Side-chain swaps in a minibinder against an apicomplexan DnaJ domain protein

The target is a putative DnaJ domain-containing protein from Apicomplexa.

Target sequence, possibly a single domain of the protein: MTKDMKGFEAPMTRSEAYQILRLGPTASKEKILQTHKQLMLRNHPDNGGSTYVAAKVNEAKEKLLRG

Starting 80-residue minibinder: SHISFVRLLIDILTILKKFLPKGLSKSGIKKMNDDFAEIAKKVGLKDWDKVAKAVSKSKNKDLKKAVKKASKEVKIMLAQ

Predicted complex (target, then binder):
């Protein structure tokens, strides 16, 4: 059952997505969208943000909104 | 209950933004942040001294300057 995890990026969990957005599990969808927008404004590659961070922030929003 | 690597990376990059070299373009800032993210993915963010050592070997002068100036504030944040 245990596999060598080197070279793998684990699928994002809801717990990690909440941590990335600094939100609690009771956060509304509106708050999730608002927070995502604010992080993307600060972290978008067009504004000098990290491409990796932008991708992860998008992934976090999608995880919380769509499972 | 560990903090997310990505959350920690976001927090550190936010601190580095406070210490950007004067006159750095948006593309230069992006390169600095991308170079830092790549180093962080390789060495992890648990031991800031290892991160700072890896950064000191980077060819990215802007990144080296920003990390040097930011290290005290990053260490304070990590100690919380």
């Amino acid at each position: 059952m245990t596999k060598d995890m080197k070279g793998f990026e684990a699928p994002m969990t809801r717990s990690e997505a909440y941590q990335i957005l600094r939100l609690g599990p009771t956060a509304s969808k509106e708050k999730i969208l608002q927070t995502h927008k604010q992080l993307m404004l600060r972290n978008h590659p067009d504004n000098g943000g990290s491409t990796y961070v932008a991708a992860k922030v998008n992934e976090a929003k999608e995880k919380l909104l769509r499972g | 209950s560990h903090i997310s690597f990505v959350r920690l990376l976001i927090d550190i990059l936010t601190i580095l933004k406070k210490f950007l070299p004067k006159g750095l373009s948006k593309s230069g800032i992006k390169k600095m942040n991308d170079d830092f993210a790549e180093i962080a993915k390789k060495v992890g963010l648990k031991d800031w001294d290892k991160v700072a050592k890896a950064v000191s070997k980077s060819k990215n002068k802007d990144l080296k300057k920003a990390v040097k100036k930011a290290s005290k504030e990053v260490k304070i944040m990590l100690a919380q």

Every structure and binding effect described here is a computational prediction, not a measurement.

The first candidate carries the binder swap R7F, which is predicted to compromise affinity severely relative to the starting design. In helix 1, R7 lies against target Q19, I20 and R22 and hydrogen-bonds to the I20 backbone. Phenylalanine removes a positive charge beside R22 and gains a backbone hydrogen bond with that residue, but loses I20. The hold on I20 seems to outweigh any charge repulsion.

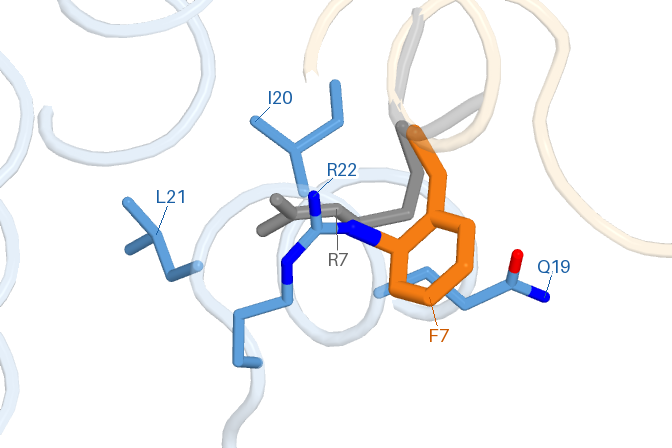
R7F beside target Q19, I20, L21 and R22, with the old side chain gray, the new one orange and target residues blue. These views use one predicted model apiece and draw its polar contacts as dashes; the description keeps to bonds found in a majority of the models.

After F5Y/L13K, the binder is expected to bind far more loosely. Both helix 1 positions only graze the target before and after, position 5 at Y52 and position 13 at S50 and V53. In helix 2, binder K26 gains contact with target D46, but binder K30 loses its hydrogen bonds to target G48 and T51, and binder N33 leaves target S50. The damage may therefore be indirect.

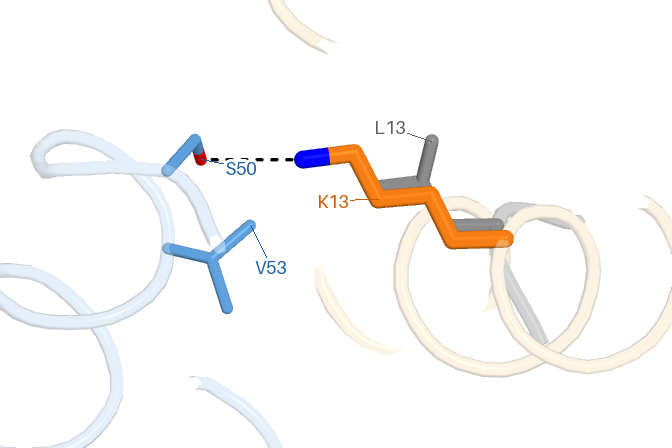
L13K beside target S50 and V53.

For the R7T/K41R variant, we'd expect binding to be weaker than the running best's. The short threonine hydrogen-bonds to the backbone of target Q19 but gives up I20 and R22, while position 41 rests on target Y52 either way. Binder F5 picks up target M5, K6 and G7, which apparently cannot offset these losses and binder S4's reduced contact with target E16 and Q19.

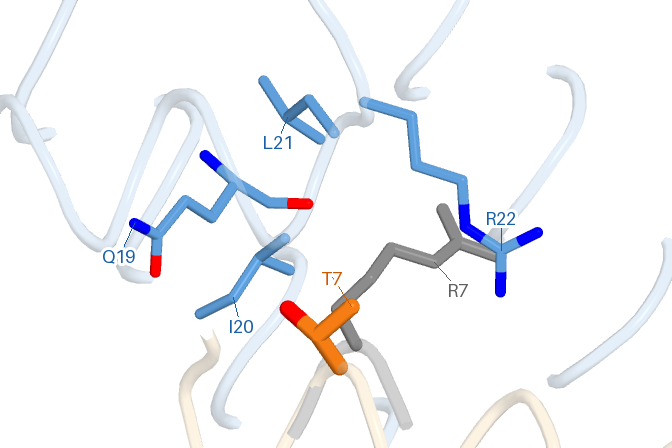
R7T beside target Q19, I20, L21 and R22.

The S4W/N33L variant is predicted to bind the target far worse. Binder S4, in the opening loop, hydrogen-bonds to target E16, and binder N33 to the backbone of target G48. Both swaps replace polar side chains with hydrophobic ones, a plausible cost, but no reliable bound structure emerges to show the new contacts.

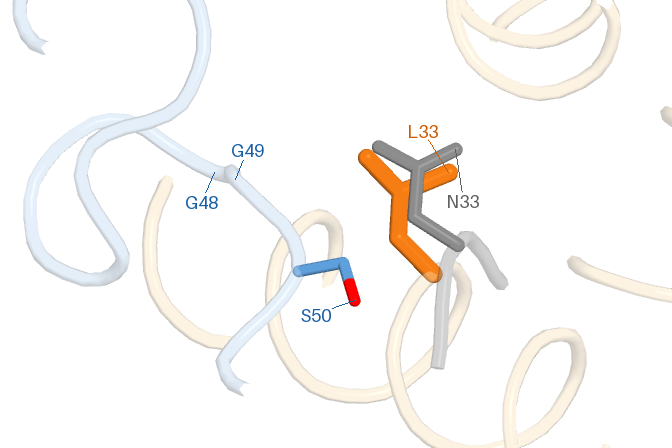
N33L beside target G48, G49 and S50.

The R7A/N33H/S71D swaps compromise predicted affinity. Histidine preserves position 33's contacts with target G48 and S50, and position 71, in helix 4, makes no lasting contact. Alanine keeps target Q19 and forms a backbone hydrogen bond with R22, but I20 is lost again, making R7A the likeliest cause.

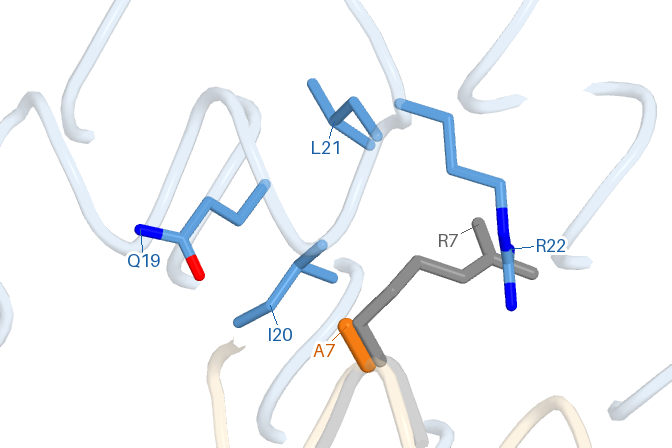
R7A beside target Q19, I20, L21 and R22.

After K17R/K31S/M32F, the binder is expected to bind about as before. In helix 1, K17 only brushes target R42, whereas arginine hydrogen-bonds to the R42 backbone and to target N43. Binder positions 31 and 32 have no steady partner on the target. The contacts do not explain why the new bonds bring no net gain, and the swaps are not kept.

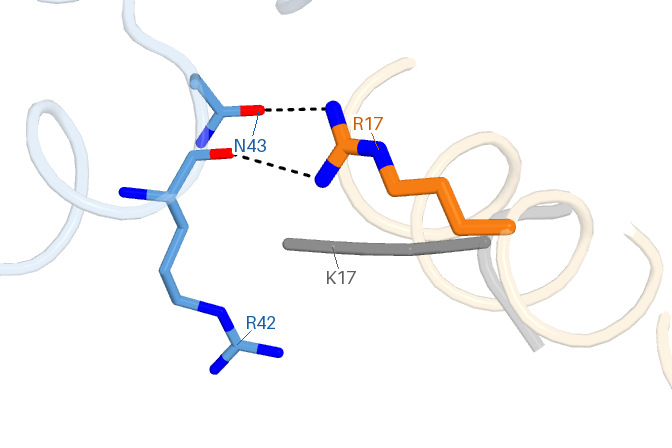
K17R beside target R42 and N43.

For the I3G/N33Q variant, we'd expect binding on par with the running best's. Loop position 3 skims target Q19 with or without a side chain, and glutamine, an amide like asparagine, keeps the contacts with target G48 and S50. Binder K26 gains target N47 while binder S4 loses its bond to target E16, perhaps an even trade. The starting design remains the running best.

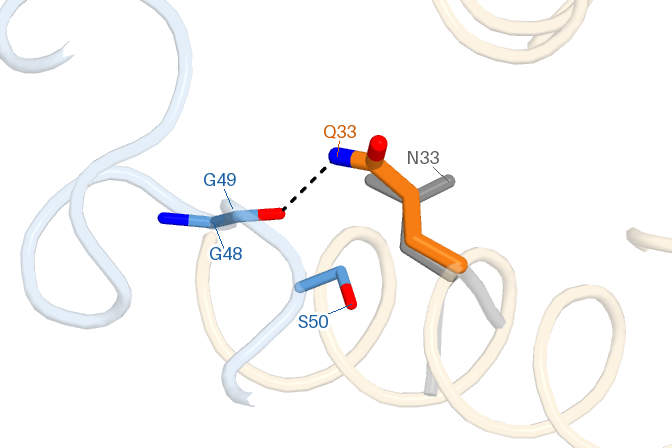
N33Q beside target G48, G49 and S50.

The I3L/L13K variant is computed to bind the target worse. Binder L3 lightly touches target M5 as well as Q19, and K13 still grazes target S50 but no longer V53. As in the earlier candidate with L13K, binder K30 loses its backbone hydrogen bond with target G48. This suggests that a charge at position 13 disturbs the fit against that target loop, although neither candidate isolates the swap.

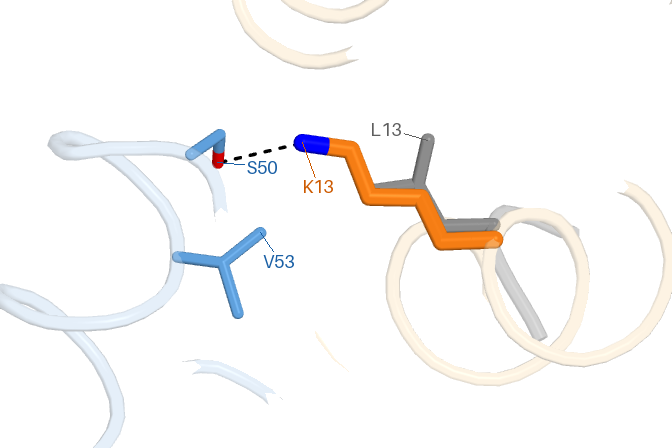
L13K beside target S50 and V53.

The K31S/N33T/V55A swaps boost predicted affinity. Threonine keeps position 33's hydrogen bond to the target G48 backbone and its contact with S50, and adds a bond to the S50 backbone. A short hydroxyl side chain suits a glycine-rich loop, whose main chain is easy to approach. Binder positions 31 and 55 make no steady contact, so N33T is the probable, though unproven, contributor. All three swaps enter the running best.

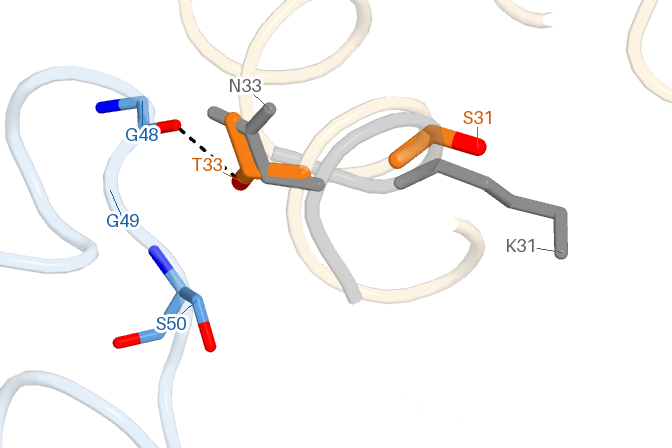
N33T and K31S with target G48, G49 and S50.

After I3M/L9F, the binder is predicted to bind far more loosely. Position 3 stays marginal, but L9 in helix 1 nestles against target Y52 and V53, and phenylalanine retains only V53. Binder H2, K17 and K30 lose contacts with target Q19, R42 and G48, respectively, although binder K26 gains target D46. The rigid ring may fit poorly enough to shift the whole interface.

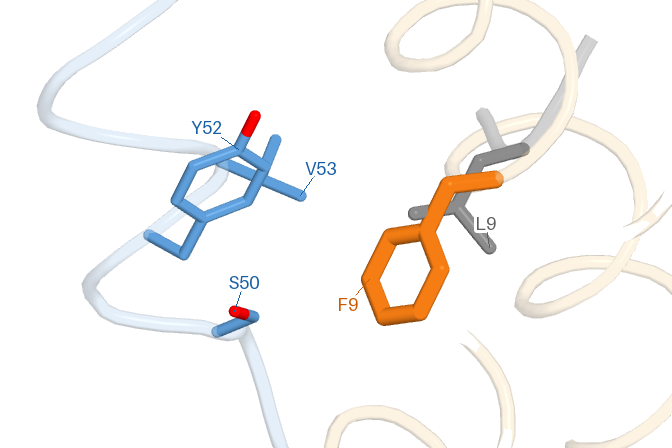
L9F beside target S50, Y52 and V53.

For the K17R variant, we'd expect binding to be stronger than the running best's. In this background the lysine already hydrogen-bonds to the backbone of target R42. Arginine, whose guanidinium group can donate in several directions, bridges the backbones of target R42 and N47. Here the swap stands alone, so it earns the credit and is carried forward. Its earlier neutral showing may reflect the accompanying M32F or the different background.

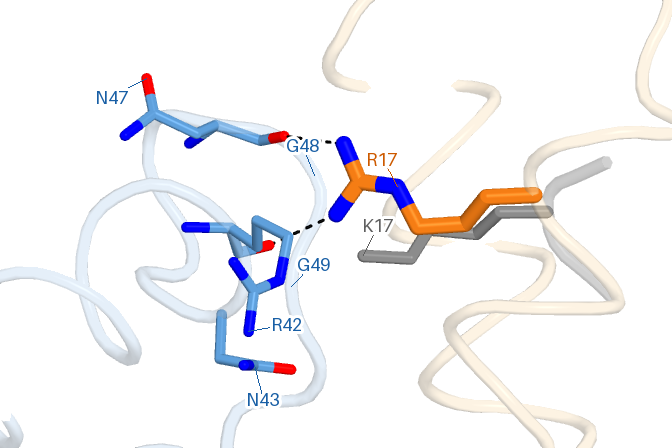
K17R beside target R42, N43, N47, G48 and G49.

The I29Q/K50V variant is predicted to bind the target better. Position 29 in helix 2 lies against target G48 either way, and binder position 50, in helix 3, has no steady contact. The gains appear elsewhere: binder S4 settles against target E16, R17 meets target G48, and T33 bonds to the target G49 backbone. Glutamine may suit this polar loop better than isoleucine, but the two swaps cannot be separated. Both join the running best.

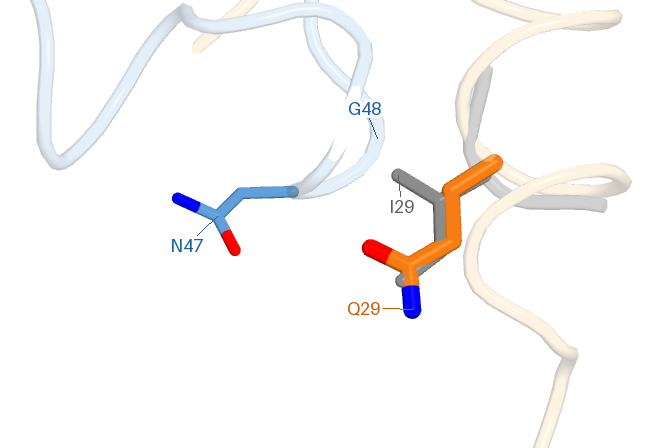
I29Q beside target N47 and G48.

The H2Y/L9E swaps sharply compromise predicted affinity. Position 2 only skims target Q19 in either form. Glutamate at position 9 keeps target V53 but loses Y52, as phenylalanine does, and puts a charge on a hydrophobic patch. Binder R17 trades target N47 and G48 for N43, and T33 no longer rests on target G49. Both replacements of L9 suggest that leucine's shape matters along with its hydrophobicity.

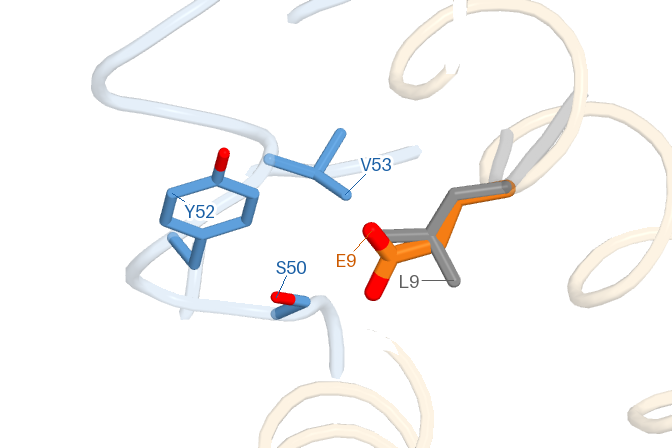
L9E beside target S50, Y52 and V53.

After R7Y/L13I/R17Q, the binder is expected to bind more loosely. Tyrosine at position 7 behaves like phenylalanine, holding target Q19 and R22 but losing I20, while I13 stays peripheral. Glutamine at position 17 gives up the bonds to the target R42 and N47 backbones and merely brushes that region. Either loss could account for the decline.

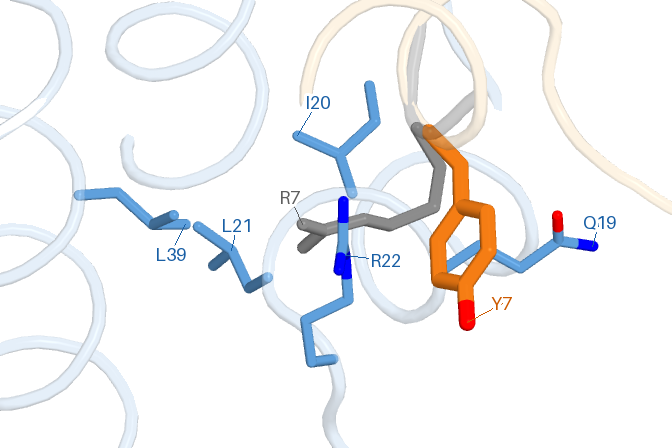
R7Y beside target Q19, I20, L21, R22 and L39.

For the D34P variant, we'd expect binding to be far weaker than the running best's. Binder D34 hydrogen-bonds to both the backbone and the side chain of target T51. The variant cannot be placed on the target with confidence, but proline lacks the carboxylate for these bonds and may also distort helix 2.

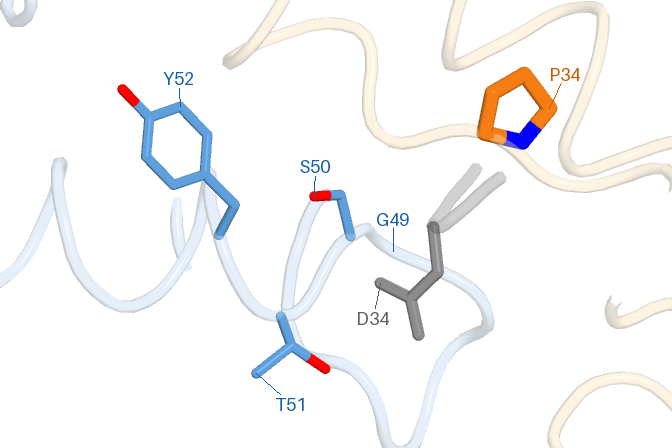
D34P laid onto the earlier design's pose, with target G49, S50, T51 and Y52.

The R7K/D34S variant is predicted to bind the target far worse. It too yields no trustworthy complex. Lysine keeps the charge at position 7 but may not reproduce arginine's bond to target I20, and serine may be too short to engage target T51. Their shares of the loss are unknown.

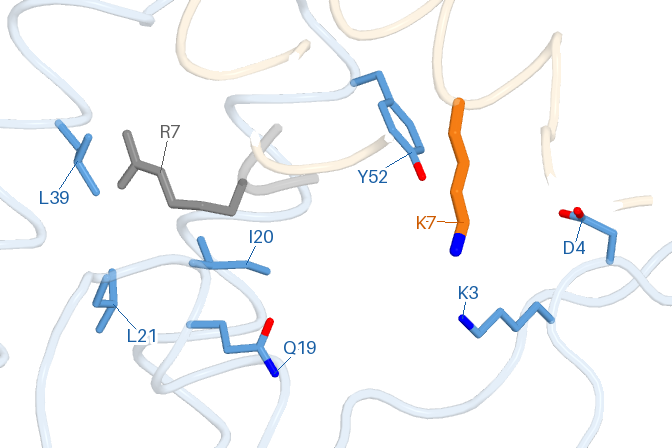
R7K laid onto the earlier design's pose, with target K3, D4, Q19, I20, L21, L39 and Y52.

The overall best design carries K17R/I29Q/K31S/N33T/K50V/V55A. Its interface is modelled with confidence, and it is predicted to bind far better than the starting design.

Final sequence: SHISFVRLLIDILTILRKFLPKGLSKSGQKSMTDDFAEIAKKVGLKDWDVVAKAASKSKNKDLKKAVKKASKEVKIMLAQ

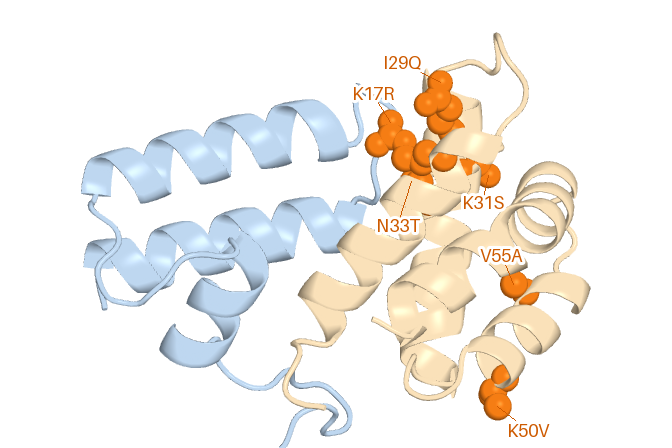
The whole final complex, with the target pale blue, the binder pale orange and the side chains that differ from the start as orange spheres.

The predictions favor a binder that engages three parts of this target. Around target E16, Q19, I20 and R22, they favor a small polar S4, an arginine at position 7 that reaches I20, and an acidic D11 forming a salt bridge with R22. The patch around target Y52 and V53 takes the aliphatic binder residues V6, L9 and I10, flanked by K41. The target stretch from R42 to T51 mainly offers backbone hydrogen bonds, best met here by binder R17, T33 and D34, with K26, Q29 and K30 lying alongside.

The predictions disfavor replacing R7, despite the like charge next to it, and placing proline at position 34. With less certainty, because these swaps come in combinations, they also argue against aromatic or acidic residues at position 9, lysine at position 13, and hydrophobic replacements for the hydrogen-bonding side chains at positions 4 and 33.